# Editing a nanobody against a Puccinia CipC-like protein

The target is the CipC-like antibiotic response protein from Puccinia: MGFFDHESEERKQYEDFNDFAPIREHKSKISHELISGAAAYEAAKSWEDHKKRNGEPEDHAKAKEIAAGIAGAFVDRMVETHGLDYIDREKAKREARERVESAIDSNGY

The starting nanobody, numbered sequentially along its chain, is: QVQLQESGGGLVQPGGSLRLSCAASGTIANIKYMGWYRQAPGKERELVASISRHGYIIYAESVEGRFTISRDNVKNTLYLQMNSLKPEDTAMYYCRDFDNDSWGQGTQVTVSS

Predicted structure:
Amino acid sequence: MGFFDHESEERKQYEDFNDFAPIREHKSKISHELISGAAAYEAAKSWEDHKKRNGEPEDHAKAKEIAAGIAGAFVDRMVETHGLDYIDREKAKREARERVESAIDSNGY
Amino acid sequence: QVQLQESGGGLVQPGGSLRLSCAASGTIANIKYMGWYRQAPGKERELVASISRHGYIIYAESVEGRFTISRDNVKNTLYLQMNSLKPEDTAMYYCRDFDNDSWGQGTQVTVSS
Repeated sequence: MGFFDHESEERKQYEDFNDFAPIREHKSKISHELISGAAAYEAAKSWEDHKKRNGEPEDHAKAKEIAAGIAGAFVDRMVETHGLDYIDREKAKREARERVESAIDSNGY
Repeated sequence: QVQLQESGGGLVQPGGSLRLSCAASGTIANIKYMGWYRQAPGKERELVASISRHGYIIYAESVEGRFTISRDNVKNTLYLQMNSLKPEDTAMYYCRDFDNDSWGQGTQVTVSS
């Protein structure tokens, strides 16, 4: 599927998140936008694995629903794993879902 | 290992400006994360600003809107433009390369009231 290449904002945000989240003095400054991009990137990768195990969804709407669910779960994991309780989790989830859904729309599923 | 040397510190009046430079002995293009810290007498060293290789920037609350971090991968130099300086900005300023856990020697900034 490869929705997000090396030049995509989401790939860059995934890399930045992984570099910043472990650093204690930076945790309070991690934005919901960085989380949403990183989660959308991870969701796209995980979506490829889901398709390999379960087959292509029958329609475009189902593909978006599955990928959006994965994106929301990654936001929850990132917040919980790194203790980012100050983050507006629902806003980060909404943005992550929108970003992965947009990528699916652009690739014509 | 890349060596770091800060410069540009000095004495300045409140409201003034300074530009700090951190010259690296080699390429910084592959360094994932660099930043500026400061330490005032009797205080702990604190993060002032940081910048990723992709341009993601974090500022301390106390300097946001007044300071600008940038990096020049051609000149292998990290910059801190400090505007609207206040007496509480007085400190020794250090450049850090997080990838190699390397620090410069520091440059003193003094804002006299």

All structures and effects of edits described here come from computational prediction, not from measurement.

## Round 1: S52K

The nanobody's Ser52, in CDR2, hydrogen-bonds to target Asp16 and packs against Phe20. With lysine there, predicted affinity decreases sharply. The model cannot place the variant reliably. A positive charge looks attractive beside an aspartate, but lysine probably needs more room than this site offers.

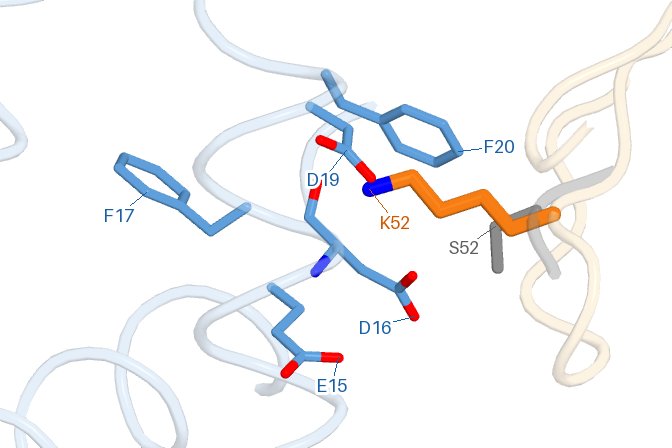
S52K overlaid on the parent's pose near target Asp16 and Phe20, with the old side chain gray, the new one orange and target residues blue. These views use one predicted model apiece and draw its polar contacts as dashes; some don't hold up in repeat predictions, and the text doesn't count them.

## Round 2: R53K and H54N

In CDR2, Arg53 forms a salt bridge with target Glu15, while His54 hydrogen-bonds to that glutamate and rests against Lys12 and Asp16. The double variant is a poorer predicted binder. No dependable pose emerges. Both edits shorten a partner of Glu15, which may loosen the hold on it, but their effects cannot be separated.

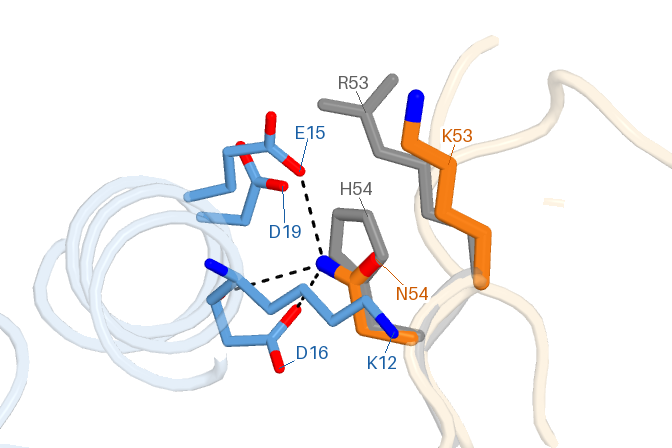
R53K and H54N beside target Lys12, Glu15, Asp16 and Asp19.

## Round 3: F98N

Phe98, in CDR3, lies against target Ile23 and His26. Predicted affinity increases with asparagine, and this variant becomes the parent. Asn98 makes no lasting contact, but the nanobody's Ser50 now packs against target His26. Removing the bulky ring may let CDR2 settle more closely.

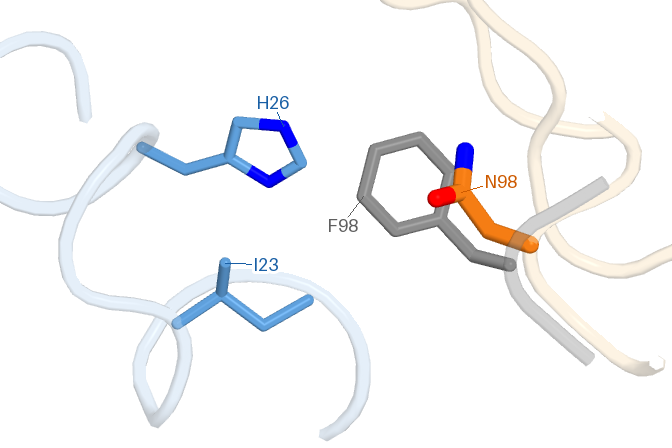
F98N near target Ile23 and His26.

## Round 4: S52A and D101N

Ser52 is the CDR2 residue touching target Asp16 and Phe20, whereas Asp101 in CDR3 has no regular contact. Together the edits give a better predicted binder, and both are kept.

Ala52 packs against Asp16 and Phe20. The backbones of nanobody His54 and Gly55 gain hydrogen bonds to Asp16, and Arg53 gains a salt bridge with target Asp19. Losing the hydroxyl may free Asp16 to engage the loop backbone, while D101N removes a negative charge from a binder facing an acidic helix. Either could be responsible.

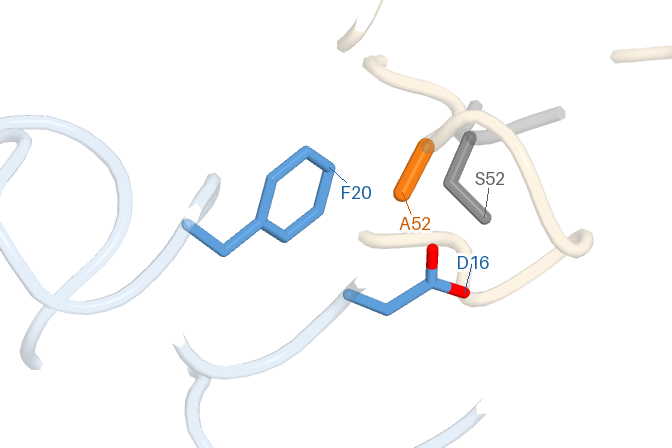
S52A against target Asp16 and Phe20.

## Round 5: Y56H

Tyr56 in CDR2 packs against target Asp16, Phe20 and Leu34. It also hydrogen-bonds to Ser31, to the backbone of Lys29 and Ser31, and through its own backbone to Asp16. The predicted effect of histidine is negative.

His56 retains Asp16 and Leu34 but loses Phe20 and the bonds to the target loop. The backbone bond between nanobody Tyr59 and target Lys29 also disappears. Histidine seems too short to bridge helix and loop.

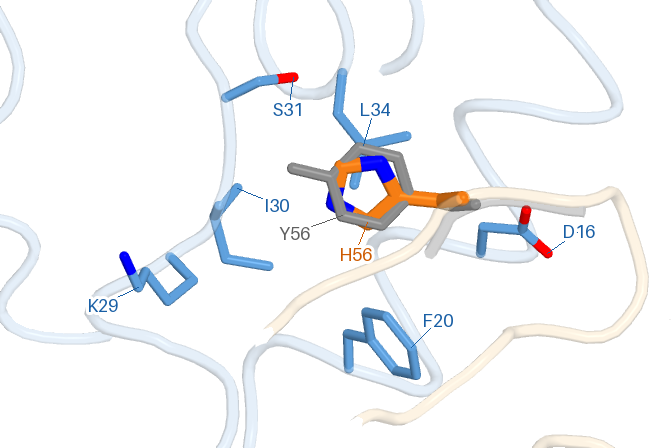
Y56H among target Asp16, Phe20, Lys29, Ser31 and Leu34.

## Round 6: K32L and Y56V

Lys32 in CDR1 leans on target Asp19, and Tyr56 spans from target Asp16 and Phe20 to the Lys29–Ser31 loop. By the model, this variant is far less likely to bind. Its placement is too uncertain to read contacts from. Valine lacks tyrosine's reach and hydroxyl, and leucine removes a positive charge near an aspartate, so both are plausible causes.

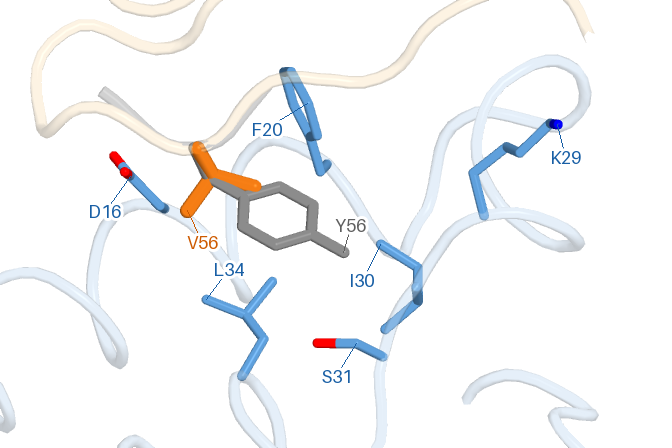
Y56V overlaid on the parent's pose near target Asp16, Phe20, Ser31 and Leu34.

## Round 7: I58L

Ile58 in CDR2 sits against target Phe20, His26 and Lys29. Its isomer leucine is expected to make a weaker binder. Leu58 keeps His26 and Lys29 but lets go of Phe20, and hydrogen bonds from nanobody Tyr56 to target Ser31 and from Tyr59 to Lys29 are lost. Shape apparently matters here as well as hydrophobicity.

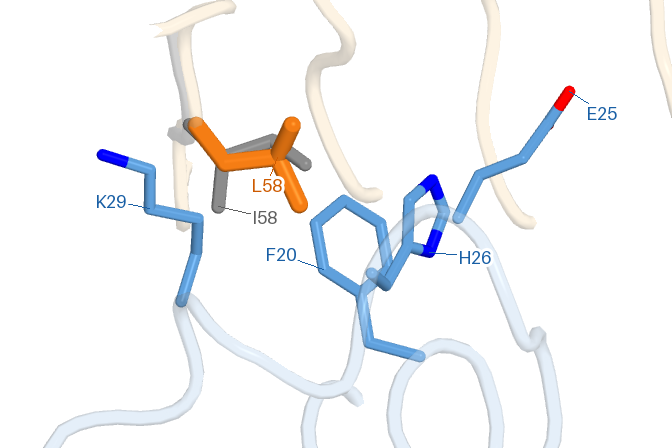
I58L beside target Phe20, His26 and Lys29.

## Round 8: R53K and I58G

In the parent, Arg53 pairs with target Asp19, and Ile58 contacts target Phe20, His26 and Lys29. Predicted affinity decreases. Lys53 only grazes Asp16, and Gly58 only just reaches Phe20. The lost salt bridge and the vacated packing space could each contribute.

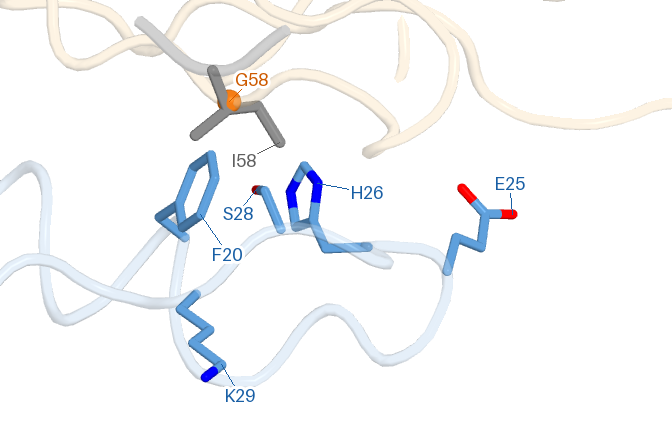
I58G near target Phe20, His26 and Lys29.

## Round 9: S50H

Ser50, at the start of CDR2, packs against target His26 and hydrogen-bonds to it. Histidine is expected to give a stronger binder, so it joins the parent.

His50 preserves both interactions and also reaches target Phe20. Nanobody Arg53 adds a salt bridge with Glu15, although Tyr33 loses touch with His26. The imidazole probably fills space that serine left empty while still supplying a polar partner.

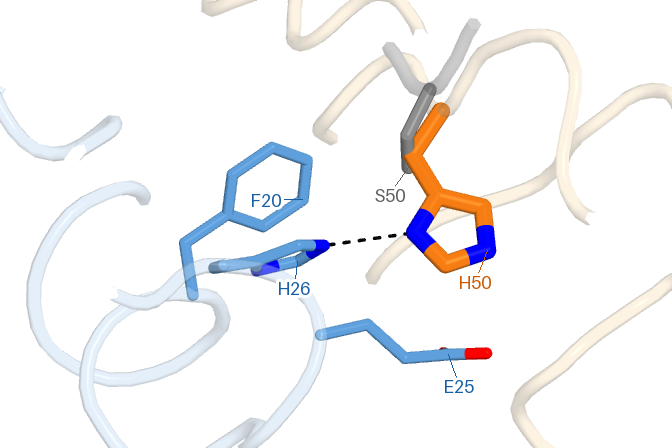
S50H with target Phe20, Glu25 and His26.

## Round 10: R53K and N98F

Arg53 now forms salt bridges with target Glu15 and Asp19, while Asn98 has no stable contact. The predicted effect is strongly negative. Lys53 loses both bridges and makes just a backbone hydrogen bond to Asp16, and the restored Phe98 finds no steady partner. The result agrees with round 3's preference for asparagine, though the lysine may share the cost.

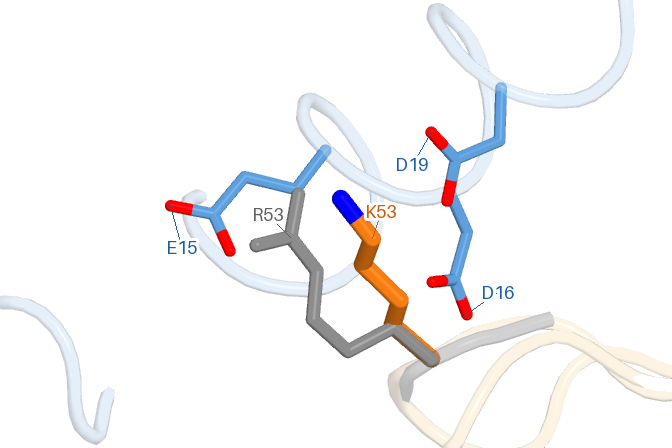
R53K facing target Glu15, Asp16 and Asp19.

## Round 11: Y33Q

Tyr33 in CDR1 covers target Phe20 and Ile23. Glutamine makes the nanobody less likely to bind, by the model.

Gln33 instead packs against and hydrogen-bonds to target Asp19, and the binder shifts. Nanobody His50 leaves His26 for Ile23, and Lys32 loses Asp19 as Ala52 gains it. The new polar contact seems a poor trade for a ring on a hydrophobic patch.

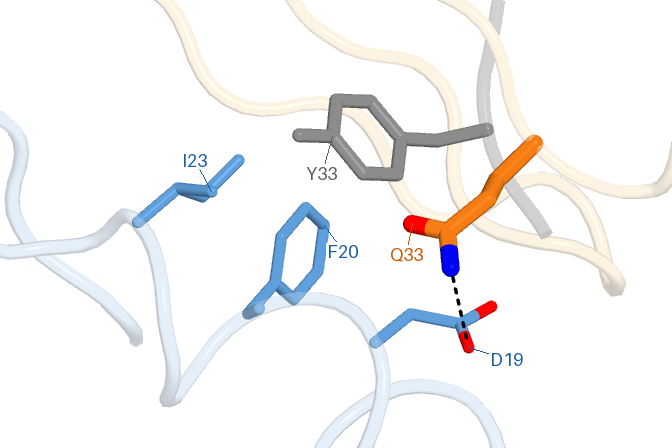
Y33Q near target Asp19, Phe20 and Ile23.

## Round 12: R53P

Arg53 links CDR2 to target Glu15 and Asp19 through salt bridges. With proline, predicted affinity decreases steeply. The model finds no trustworthy binding arrangement. Proline removes the charge and constrains the backbone, which could disturb the turn that holds target Asp16.

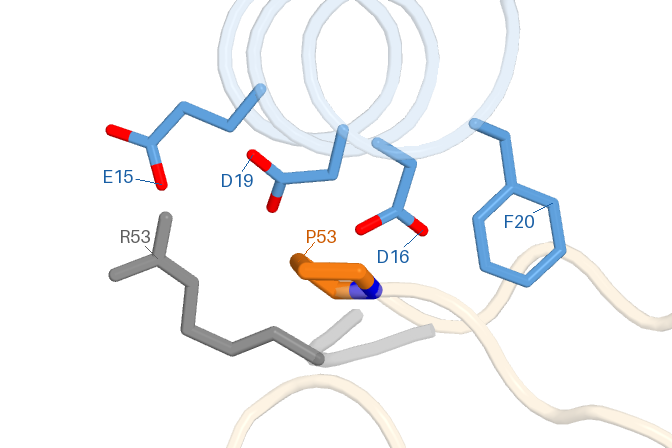
R53P overlaid on the parent's pose beside target Glu15, Asp16 and Asp19.

## Round 13: Y33L

Leucine replaces the CDR1 tyrosine that rests on target Phe20 and Ile23. The variant is a poorer predicted binder. Leu33 still touches Phe20 but exchanges Ile23 for His26. Considered alongside glutamine, this suggests that the site favors a broad aromatic surface, with hydrophobicity alone being insufficient.

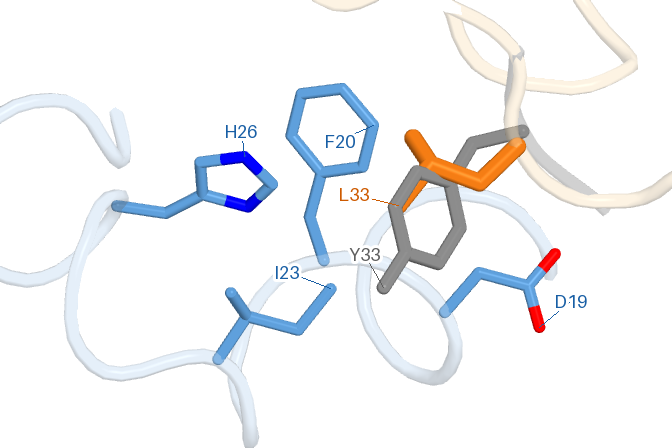
Y33L with target Phe20, Ile23 and His26.

## Round 14: Y56M and I58A

Tyr56 packs against target Asp16, Phe20, Ile30, Ser31 and Leu34, and hydrogen-bonds to the target loop's backbone. Nearby, Ile58 touches target Phe20, His26 and Lys29. The pair of edits is expected to give a much weaker binder.

Met56 retains most of the packing and its backbone bond to Asp16, but has no hydroxyl for the loop. Ala58 loses Phe20. Either loss may matter, and extensive packing evidently does not guarantee a favorable prediction.

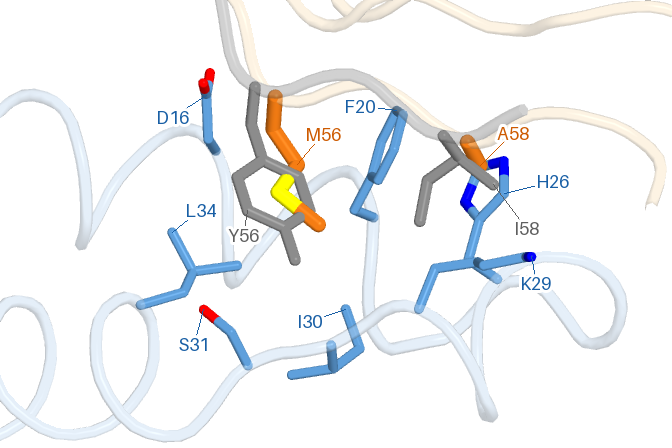
Y56M and I58A among target Phe20, His26, Lys29, Ser31 and Leu34.

## Round 15: R53K and R96N

Arg53 bridges target Glu15 and Asp19, while Arg96 in CDR3 has no consistent contact. Predicted affinity is essentially unchanged, and the parent stays.

Lys53 merely brushes Glu15 and Asp16, and Asn96 also lacks a steady partner. The contacts do not explain why losing the salt bridges costs so little. Either lysine is tolerable or R96N compensates, so the earlier setbacks involving R53K cannot simply be assigned to it.

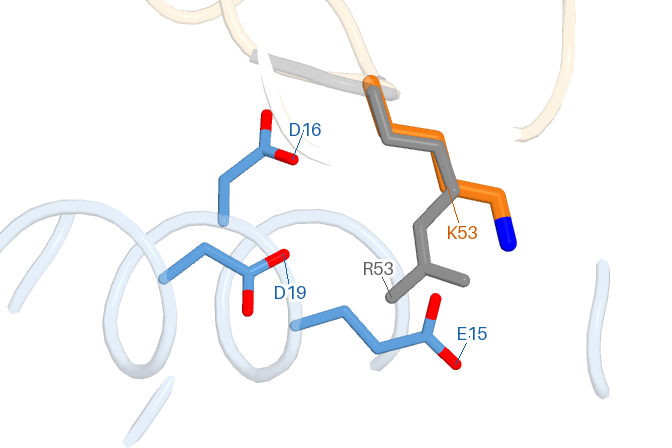
R53K near target Glu15, Asp16 and Asp19.

## Round 16: H50K and Y56D

His50 contacts target Phe20 and hydrogen-bonds to His26, and Tyr56 ties the target's Asp16–Phe20 stretch to its Lys29–Ser31 loop. The variant is a far poorer predicted binder. It has no well-defined position on the target. Both edits put charges where rings packed against Phe20, and Asp56 might also repel target Asp16.

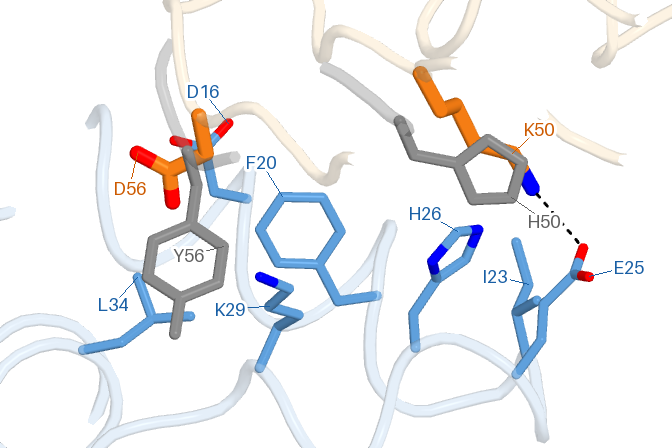
H50K and Y56D around target Asp16, Phe20, His26 and Lys29.

## Round 17: Y33G and I58V

Tyr33 and Ile58 both touch target Phe20, with the former also on Ile23 and the latter on His26 and Lys29. The predicted effect is large and negative.

The nanobody moves, leaving Gly33 in faint contact with target Asp19 and Val58 against Phe20 and Ser28. His50 loses target His26, and Ala52 loses Phe20. Shrinking both side chains probably removes the support that sets the binder's orientation.

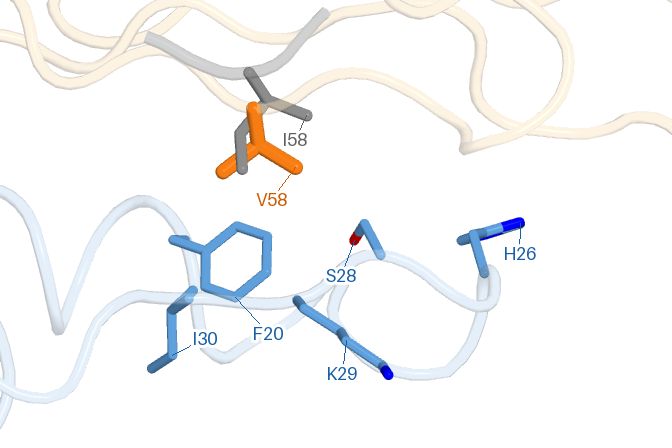
I58V near target Phe20, His26, Ser28 and Lys29.

## Round 18: I51F

Ile51 in CDR2 makes only marginal contact with target Phe20. Phenylalanine leaves the design much less likely to bind, by the model.

Phe51 has no persistent target contact. Nanobody Tyr33 and Ala52 gain contacts with Asp19, but Lys32 loses it, His50 loses its hydrogen bond to His26, and Arg53 loses Glu15. Position 51 usually points into a nanobody's core, so the larger ring may distort CDR2 from behind.

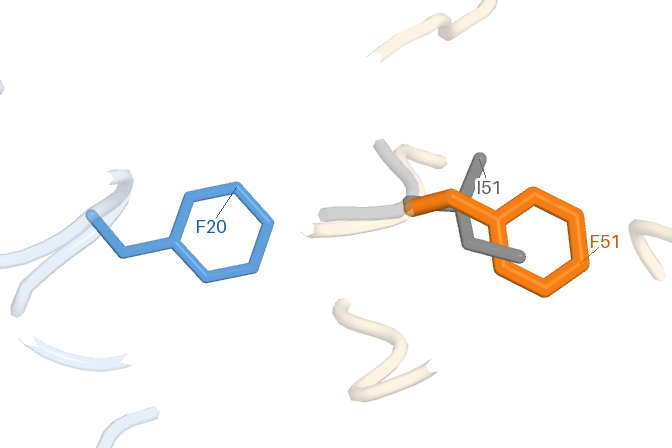
I51F near target Phe20.

## Round 19: K32L

Lys32 in CDR1 rests against target Asp19. With leucine, predicted affinity decreases greatly. The model settles on no reliable complex, so this edit alone could account for round 6. Although the parent shows no salt bridge here, lysine's charge may help the nanobody approach the acidic helix.

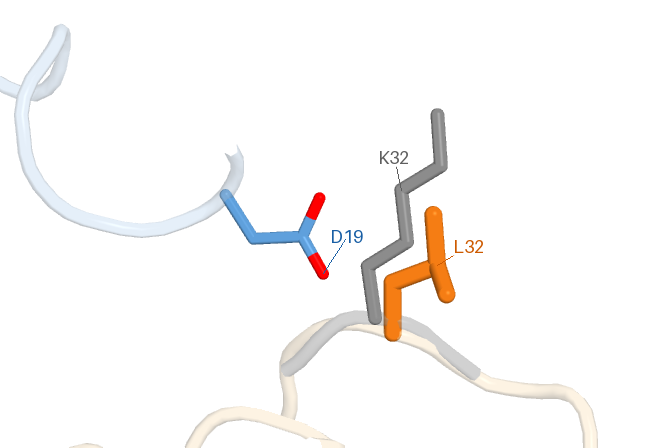
K32L overlaid on the parent's pose beside target Asp19.

## What the predictions favor for this target

The best design comes from round 9 and carries S50H, S52A, F98N and D101N. It is a much better predicted binder than the start, although the model is only moderately confident in its interface.

Its sequence is: QVQLQESGGGLVQPGGSLRLSCAASGTIANIKYMGWYRQAPGKERELVAHIARHGYIIYAESVEGRFTISRDNVKNTLYLQMNSLKPEDTAMYYCRDNDNNSWGQGTQVTVSS

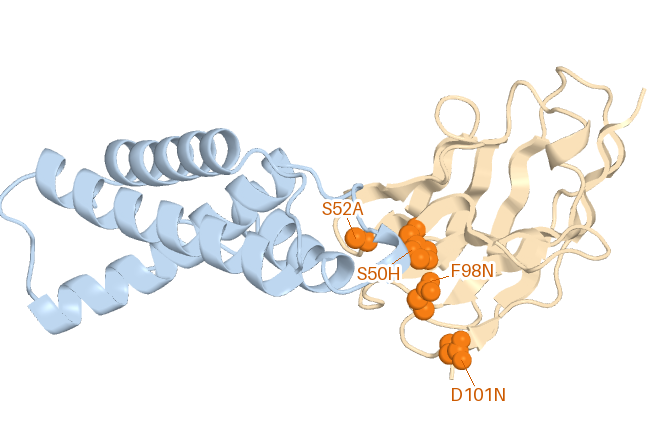
The final complex, with the target pale blue, the binder pale orange and side chains that differ from the start as orange spheres.

The predictions favor close, well-shaped packing around target Phe20, mostly from CDR2. The nanobody's Tyr33 covers Phe20 and Ile23, Ile58 fits against Phe20, His26 and Lys29, and His50 combines packing with a hydrogen bond to His26. Position 56 favors tyrosine, whose ring packs on Phe20 and Leu34 while its hydroxyl can reach the target loop's backbone.

Along the target's acidic Glu15, Asp16 and Asp19, the model favors a small residue at binder position 52, with the backbone of residues 54 to 56 bonding to Asp16. Lys32 is worth keeping. His54 and Arg53 both engage Glu15, though the case for arginine over lysine is unsettled.

By these predictions, avoid extra bulk at binder positions 51 and 52, proline at 53, leucine at 32, and smaller or reshaped side chains at 33, 56 and 58. At position 98, asparagine is preferred to phenylalanine, even though the ring touches the target in the starting design.